# A nanobody against a ribonuclease P protein

A phenylalanine projects from a helix of the ribonuclease P protein component of a Parcubacteria group bacterium, offering a nonpolar ring on a protein rich in lysine and arginine. This protein is the target, and the binder is a nanobody (VHH) modelled against the surface around that ring.

Target sequence: MLAKKYRLAKEKDFKKIIASGRSFFSPSFRLRYLATNLDFSRLAVIVSAKISKKATVRNRLKRQMREIIRLNLKQIKPGYDILVYFKNQALGKDYHELEQEFISALKKLRLV

Starting nanobody: QVQLQESGGGLVQAGDSLRLSCTTSGSGFLLLAMGWFRQAPGEEREFGASIFFDGDTDYADSVKGRFTISRDNAKNTVYLQMNSLKAEDTAVYYCAAVSILDAVDDDEYKYWGQGTQVTVSS

In silico complex, binder last:
Amino acid sequence: MLAKKYRLAKEKDFKKIIASGRSFFSPSFRLRYLATNLDFSRLAVIVSAKISKKATVRNRLKRQMREIIRLNLKQIKPGYDILVYFKNQALGKDYHELEQEFISALKKLRLV
Amino acid sequence: QVQLQESGGGLVQAGDSLRLSCTTSGSGFLLLAMGWFRQAPGEEREFGASIFFDGDTDYADSVKGRFTISRDNAKNTVYLQMNSLKAEDTAVYYCAAVSILDAVDDDEYKYWGQGTQVTVSS
């Protein structure tokens, strides 16, 4: 579980990242990110109903990604708001596959 | 308290085009993921198309290439452009929405319109 400090949660902050953020496409998820003046980064994870109608499946995917983020948080470059939302292809992947894809995306964006 | 209003349904012939509109209330539109679902008589409601708050789209295989979802943030409106309509596209079409604030908390599509009838005659 991410500590509250590292969670992107406020409506005004979502408005900023939606309006001015940049996107990175990955097979299992899409990252949207925006530089901030904070000395840490904040993240939010979204799983839409179209991926699965079962809340248990969506909750499991969210828990997996939150744990991946938590374990790699120290490597993530400070000063960014990052929104991760899952695509349908995530359903076929395990924790290790999702972690590898996430870290690869961050390296490509120079956020690690 | 998102309110959705569909319009643009009607009776058309196979091969025709039709554009559906879904207008939302208020300043919350930018934070909405939105979709179109449809329900033929005697069938379960099925996914047609979706557009996320950042413009990303997805389509059911049955409509891919023929239907295009788009959004106009200035008008708080989502459109479904339906081309090359077939008899099997006959259904009540529903607009649906979920706020990003709710989607972070694992909510499903929470808000639904009343539906608009699309009938495609052969």

Structures and outcomes alike are computed rather than measured, with each mutation's effect inferred from how a predicted interface is rated. Residues are numbered sequentially along each chain, without an antibody numbering scheme.

The ring belongs to target F14. At the start, I100, L101 and V104 of the binder's third loop, CDR3, gather around it. In CDR1, L31 rests on target E11 and K15, while CDR2 brings phenylalanines to target I18, L83 and Y85 and aspartates to target R30 and K50. Each round mutates the best design so far, called the reference.

## The CDR3 flank and the CDR1 leucine

Round 1 sets D to G at position 107 against the reference: predicted binding is about equivalent. The aspartate only grazes target R58, whereas the glycine forms a main-chain hydrogen bond with the backbone of target A49. Elsewhere, binder E44 gains a salt bridge to target K53 and binder I100 leaves target L83. These exchanges bring no clear benefit, and the starting design remains the reference.

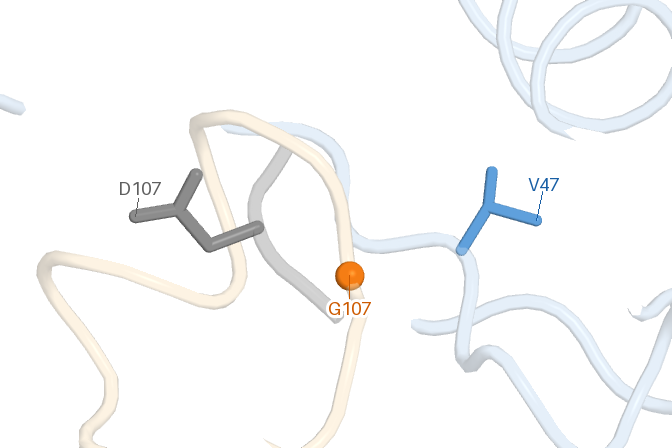
D to G at position 107 near target V47, with the old binder laid onto the new pose; close-ups show the old side chain in gray, the new in orange and target residues in blue. These views use one predicted model apiece and draw its polar contacts as dashes; the text counts only contacts that most of the models share.

For the round 2 variant, L to Y at position 31, the interface is predicted to bind worse. Leucine lies against target E11 and K15, whose side chains offer nonpolar stems beneath their charged tips. The variant cannot be placed reliably, so crowding by the larger ring is only a possible explanation. Leucine stays.

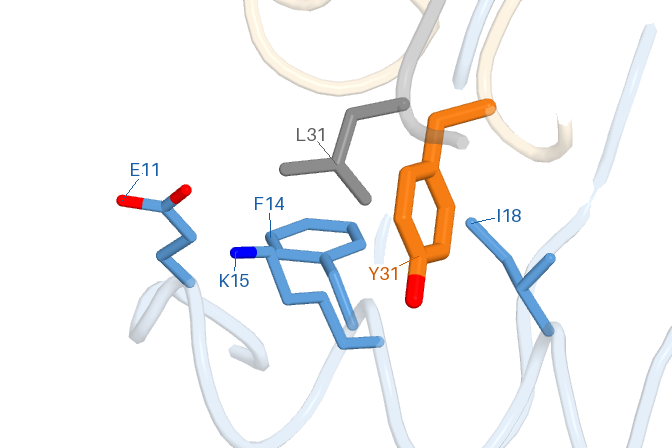
L to Y at position 31, with target E11, F14, K15 and I18.

## Between target S48 and the F14 helix

Round 3 combines A to E at position 33, A to M at position 103 and V to I at position 104. Judged against the reference, the variant's modelled hold is firmer. Binder E33 hydrogen-bonds to target S48, where alanine has no lasting contact. Binder M103 keeps its backbone bond to target K62 and now reaches I46 and S48, while binder I104 still covers target F14 but gives up I46. Longer side chains plausibly occupy unused surface, although no single mutation can take the credit. All three are carried forward.

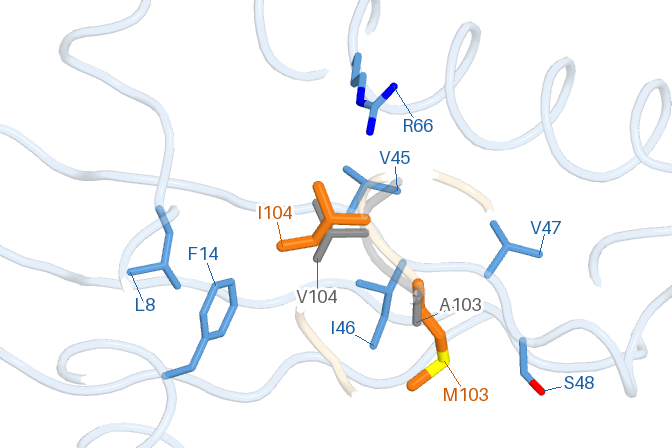
V to I at position 104 and A to M at position 103, with target F14, I46, S48 and R66 among the residues drawn.

Round 4 puts E to V at position 33, M to S at position 103 and K to D at position 110 into the binder: by prediction, a far poorer binder than the reference. The mutations remove side chains that meet target S48 and I46, and reverse the charge at a position with no regular contact. No dependable arrangement emerges, so the loss cannot be apportioned. The reference stands.

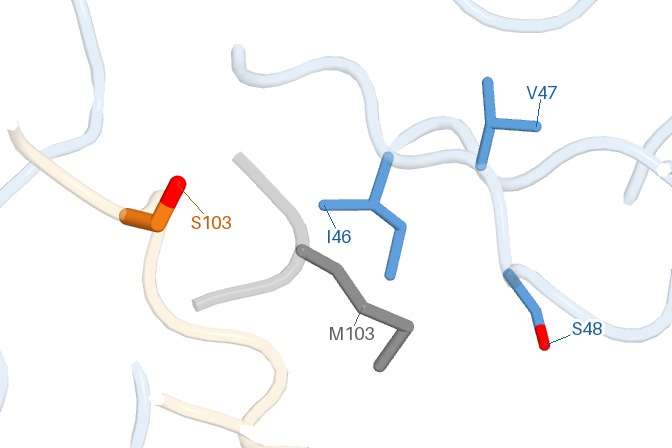
M to S at position 103 beside target I46, V47 and S48, with the variant laid onto the earlier design's pose.

Round 5, L to Q at position 31, versus the reference: weaker computed binding. Leucine by now spans E11, F14, K15 and I18 of the target helix, while glutamine merely brushes I18. A polar amide seems a poor substitute on this surface, and a new salt bridge from binder E33 to target K50 does not make up the difference. The mutation is dropped.

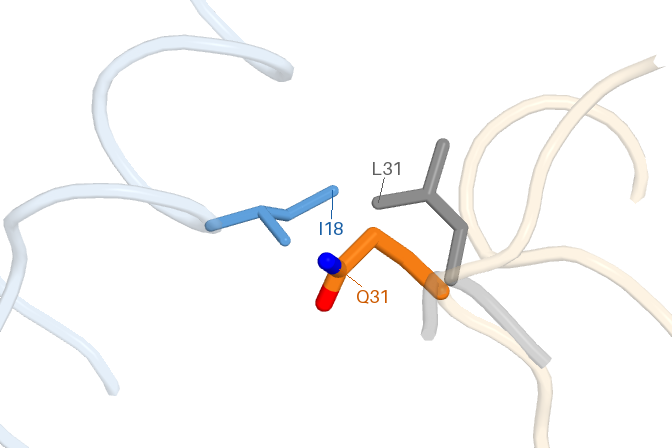
L to Q at position 31 near target I18, with the old binder laid onto the new pose.

## The loops around target F14

For the round 6 variant, with L to I at position 101, I to R at position 104 and D to T at position 107, the interface is expected to bind better. Binder I101 retains leucine's contacts with target E11 and F14. Binder R104 stays against target F14 and adds hydrogen bonds to the backbone of L8 and A9, as its long stem and polar tip allow. Binder T107 replaces an unengaged aspartate, settling against target V47, A49 and R58 and hydrogen-bonding to R58. The contacts suggest gains at positions 104 and 107 without separating them. This variant becomes the reference.

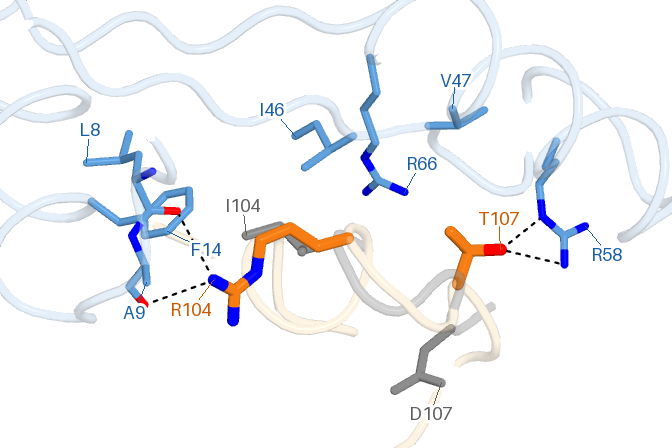
I to R at position 104 and D to T at position 107, with target residues including L8, A9, F14, V47 and R58.

Round 7 makes I to N at position 101. Judged against the reference, the predicted hold is far looser. Isoleucine sits snugly on target E11 and F14, but asparagine, similar in size and polar, only skims them. Binder R104 also loses its bonds to target L8 and A9. Nonpolar packing here may both cover the ring and steady the loop, and isoleucine is retained.

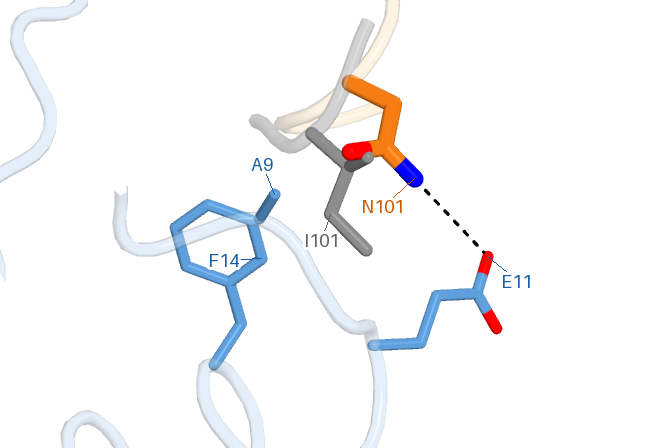
I to N at position 101, with target A9, E11 and F14.

Round 8 brings F to L at position 29, I to N at position 101 and R to I at position 104: a poorer binder than the reference, as modelled. Position 29 has no consistent contact either way, and asparagine again hardly reaches target F14. Binder I104 meets target F14 and I46 but lacks arginine's bonds to L8 and A9, and binder T107 parts from target R58. Given round 7, asparagine is the likeliest liability. None of these mutations is kept.

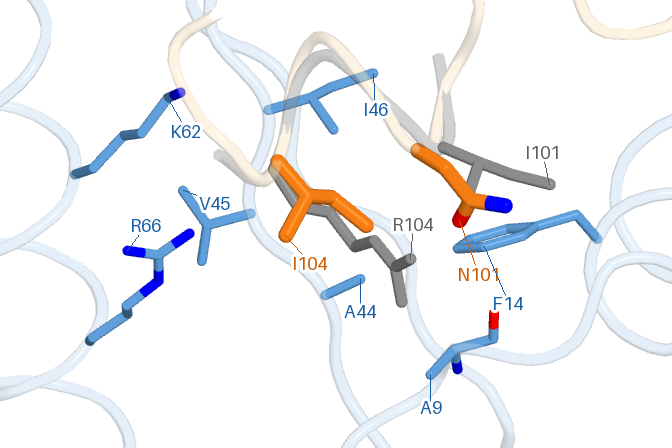
R to I at position 104 and I to N at position 101, with target residues including A9, F14, I46, K62 and R66.

Round 9, F to L at position 29 alone, versus the reference: about equivalent in predicted strength. Neither side chain engages the target steadily, which probably explains the indifference. Binder L30 gains contact with target K15, while binder D58 loses its packing against target K50. The reference keeps its phenylalanine.

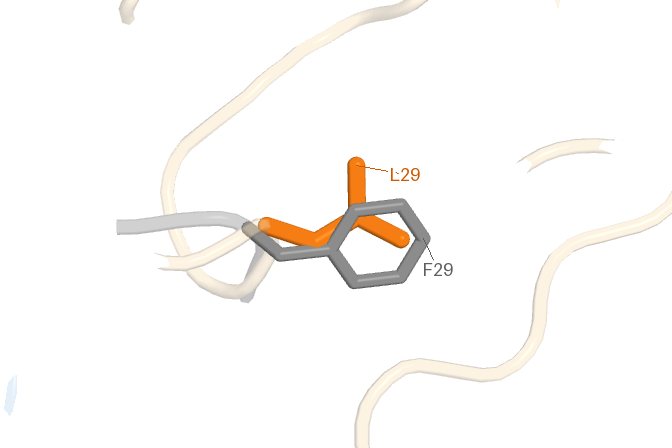
F to L at position 29, with no target residue close enough to be drawn.

For the round 10 variant, with L to Y at position 30, L to F at position 31 and I to F at position 101, the computed interface binds worse. Neither new CDR1 ring finds a stable contact. Binder F101 lies on target K15, I18 and A19, farther along the helix than isoleucine's place at E11 and F14. The nanobody shifts, and its E33 and F52 lose target S48. Together the rings may be too bulky for the earlier fit, and they are discarded.

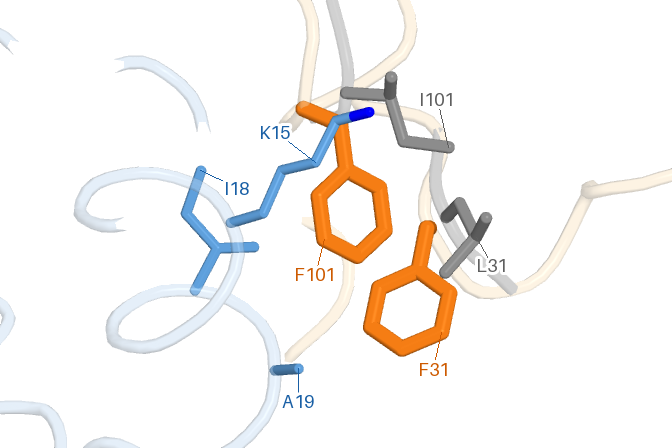
I to F at position 101 and L to F at position 31, with target K15, I18 and A19 and the old binder laid onto the new pose.

## CDR2 and the target's strands

Round 11 makes D to E at position 54. Beside the reference, this variant's expected grip is looser. Aspartate forms a salt bridge with target R30 and both touches and hydrogen-bonds to Y85. Glutamate keeps target R30 but trades Y85 for S23 and R32, while binder D56 loses its salt bridges to target K50 and K87. Since the charge is unchanged, the extra methylene appears to disturb a network that depends on reach. Aspartate stays.

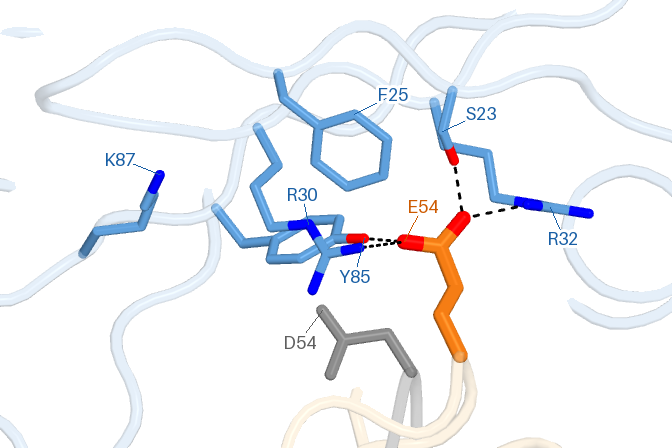
D to E at position 54, with target S23, R30, R32, Y85 and K87 among the residues drawn.

## CDR3 along target I46 to A49

Round 12 places M to W at position 103 in the binder: predicted to be a far poorer binder than the reference. Methionine lies across target I46 and S48, whereas tryptophan contacts target L2, R7, L43, A44 and R66 in a displaced complex. Binder D54 loses its hydrogen bond to target Y85, and binder L31 leaves target K15. The rigid indole apparently gains its own contacts at the expense of the other loops, and it is not adopted.

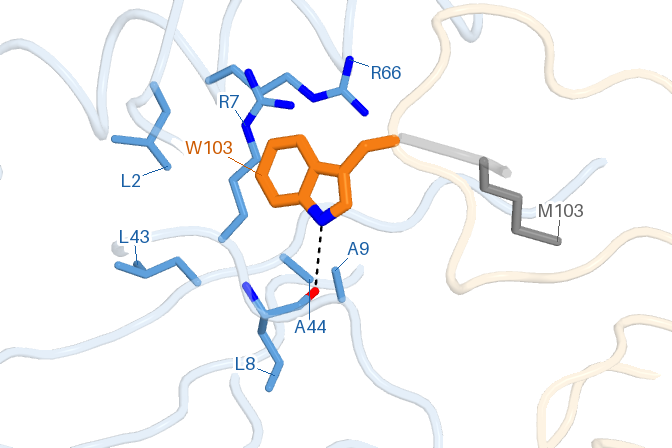
M to W at position 103, with target L2, R7, L43, A44 and R66 and the old binder laid onto the new pose.

Round 13 sets L to F at position 31, M to F at position 103 and T to R at position 107 against the reference: far weaker modelled binding. Binder F31 loses leucine's place on the helix, and F103 moves from target I46 and S48 to E11 and F14. Binder R107 exchanges threonine's contact with target R58 for I46 and Y85, with main-chain bonds to V47 and A49. The nanobody again shifts, perhaps to accommodate the combined bulk. The reference is unchanged.

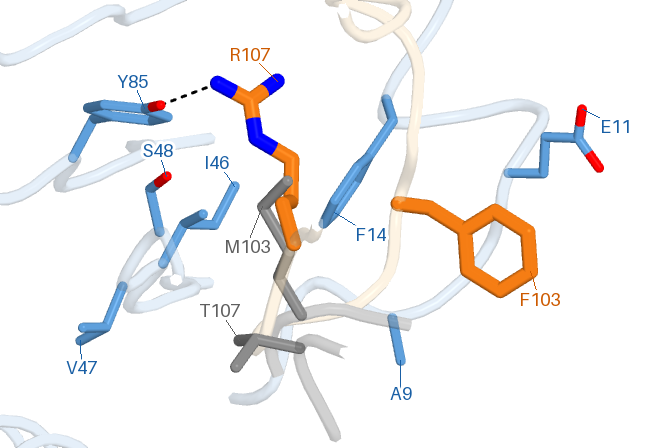
T to R at position 107 and M to F at position 103, with target residues including E11, F14, I46, V47 and Y85.

For the round 14 variant, T to M at position 107, the interface is predicted to bind far worse. Threonine nestles among target V47, A49 and R58, but methionine holds none of them. New salt bridges from binder D106 to target R58 and K62 do not compensate. Methionine lacks the hydroxyl and is probably too long for this niche, so threonine is carried on.

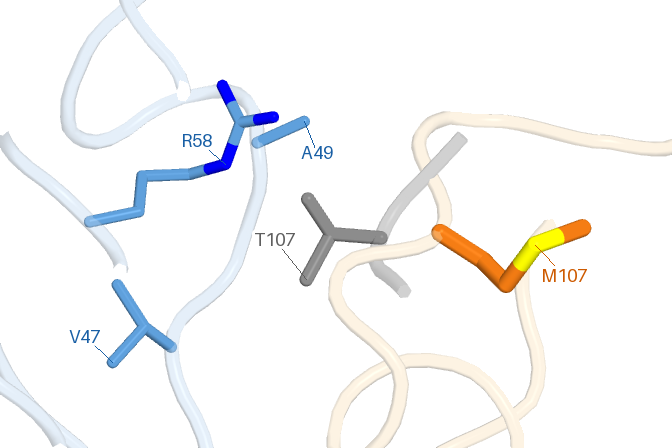
T to M at position 107, with target V47, A49 and R58.

Round 15 makes T to S at position 107. Judged against the reference, the computed hold is firmer. Serine remains against target A49 and R58, but hydrogen-bonds to the backbone of V47 where threonine bonds to R58. Losing a methyl group may let the hydroxyl turn toward the main chain, generally a less mobile partner than an arginine side chain. The serine variant becomes the reference.

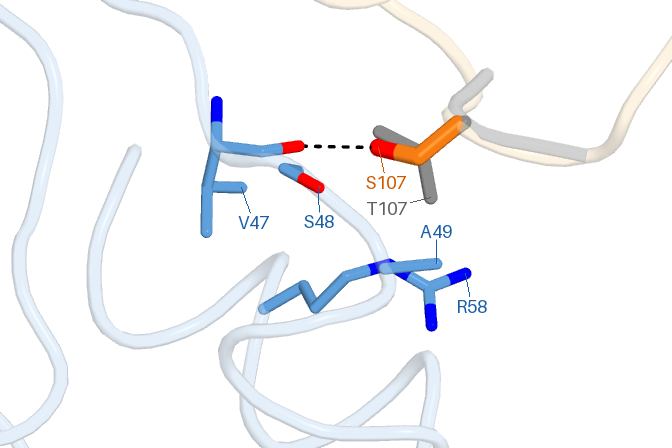
T to S at position 107, with target V47, S48, A49 and R58.

## CDR1 on the helix, and its neighboring loops

Round 16 introduces L to E at position 31: expected to be a far poorer binder than the reference. Leucine covers target F14, K15 and I18, while glutamate makes no persistent contact, even with the lysine. The nanobody moves, and its L30 loses target I18 and A19. A carboxylate is costly to strip of water, which may explain why it fares badly on this patch despite the target's positive charge. Leucine is retained.

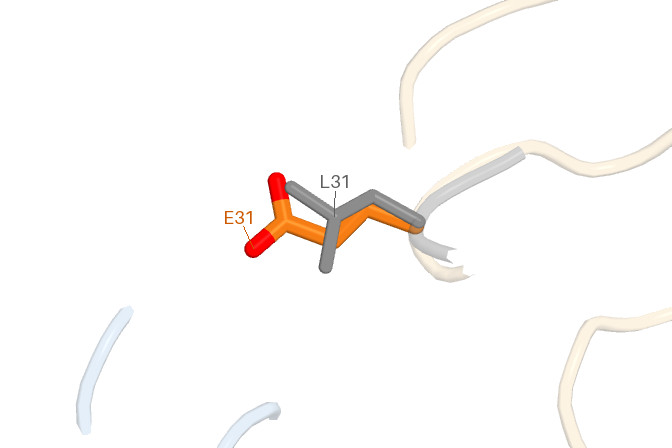
L to E at position 31, with the old binder laid onto the new pose and no target residue near enough to be drawn.

Round 17, with L to A at position 31, F to M at position 53 and S to W at position 107, versus the reference: far weaker in prediction. Alanine gives up the helix contacts, and methionine only grazes target R32 where phenylalanine meets I18 and Y85. Tryptophan lies on target S48, with main-chain bonds to V47 and A49, in a different docking arrangement. All three loops change together, so no one mutation can be blamed, and none is kept.

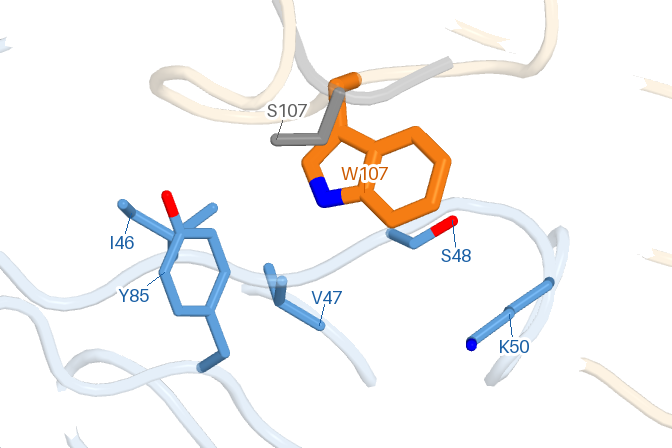
S to W at position 107, with target I46, V47, S48, K50 and Y85 and the old binder laid onto the new pose.

## The interface as a whole

The best design is the round 15 variant, predicted to bind far better than the start. Its net mutations are A to E at position 33, L to I at position 101, A to M at position 103, V to R at position 104 and D to S at position 107.

Final nanobody: QVQLQESGGGLVQAGDSLRLSCTTSGSGFLLLEMGWFRQAPGEEREFGASIFFDGDTDYADSVKGRFTISRDNAKNTVYLQMNSLKAEDTAVYYCAAVSIIDMRDDSEYKYWGQGTQVTVSS

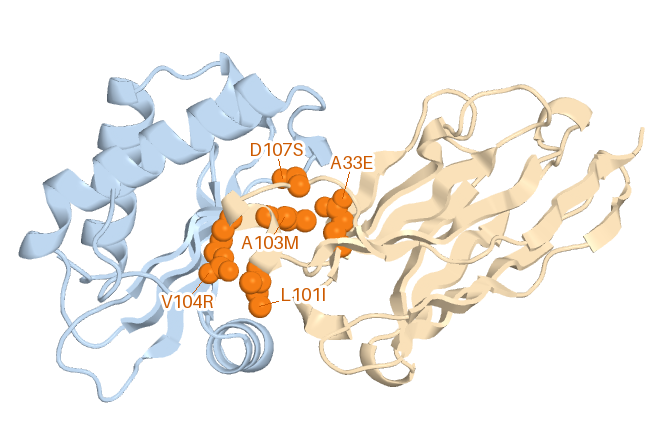
The whole final complex, with the target in pale blue, the binder in pale orange and side chains that differ from the start as orange spheres.

The predictions favor aliphatic side chains around target F14 and I18, supplied by binder L31, I100 and I101. Binder R104 also covers target F14, although its bonds to target L8 and A9 do not persist in the final model and its own benefit is never isolated. Binder M103 lies on target I46 and S48, and binder E33 hydrogen-bonds to that serine, both as part of a jointly favored set. At position 107 a small hydroxyl side chain does best, serine ahead of threonine. In CDR2, F52 and F53 rest on target Y85, while D54 and D56 pair with the target's basic residues, aspartate being preferred to glutamate at 54.

The predictions disfavor polar, charged or aromatic replacements at binder position 31, asparagine at 101, tryptophan at 103 and long or bulky side chains at 107. They also caution against new contacts that come with a displaced nanobody, since every variant that moves it is predicted to bind more weakly.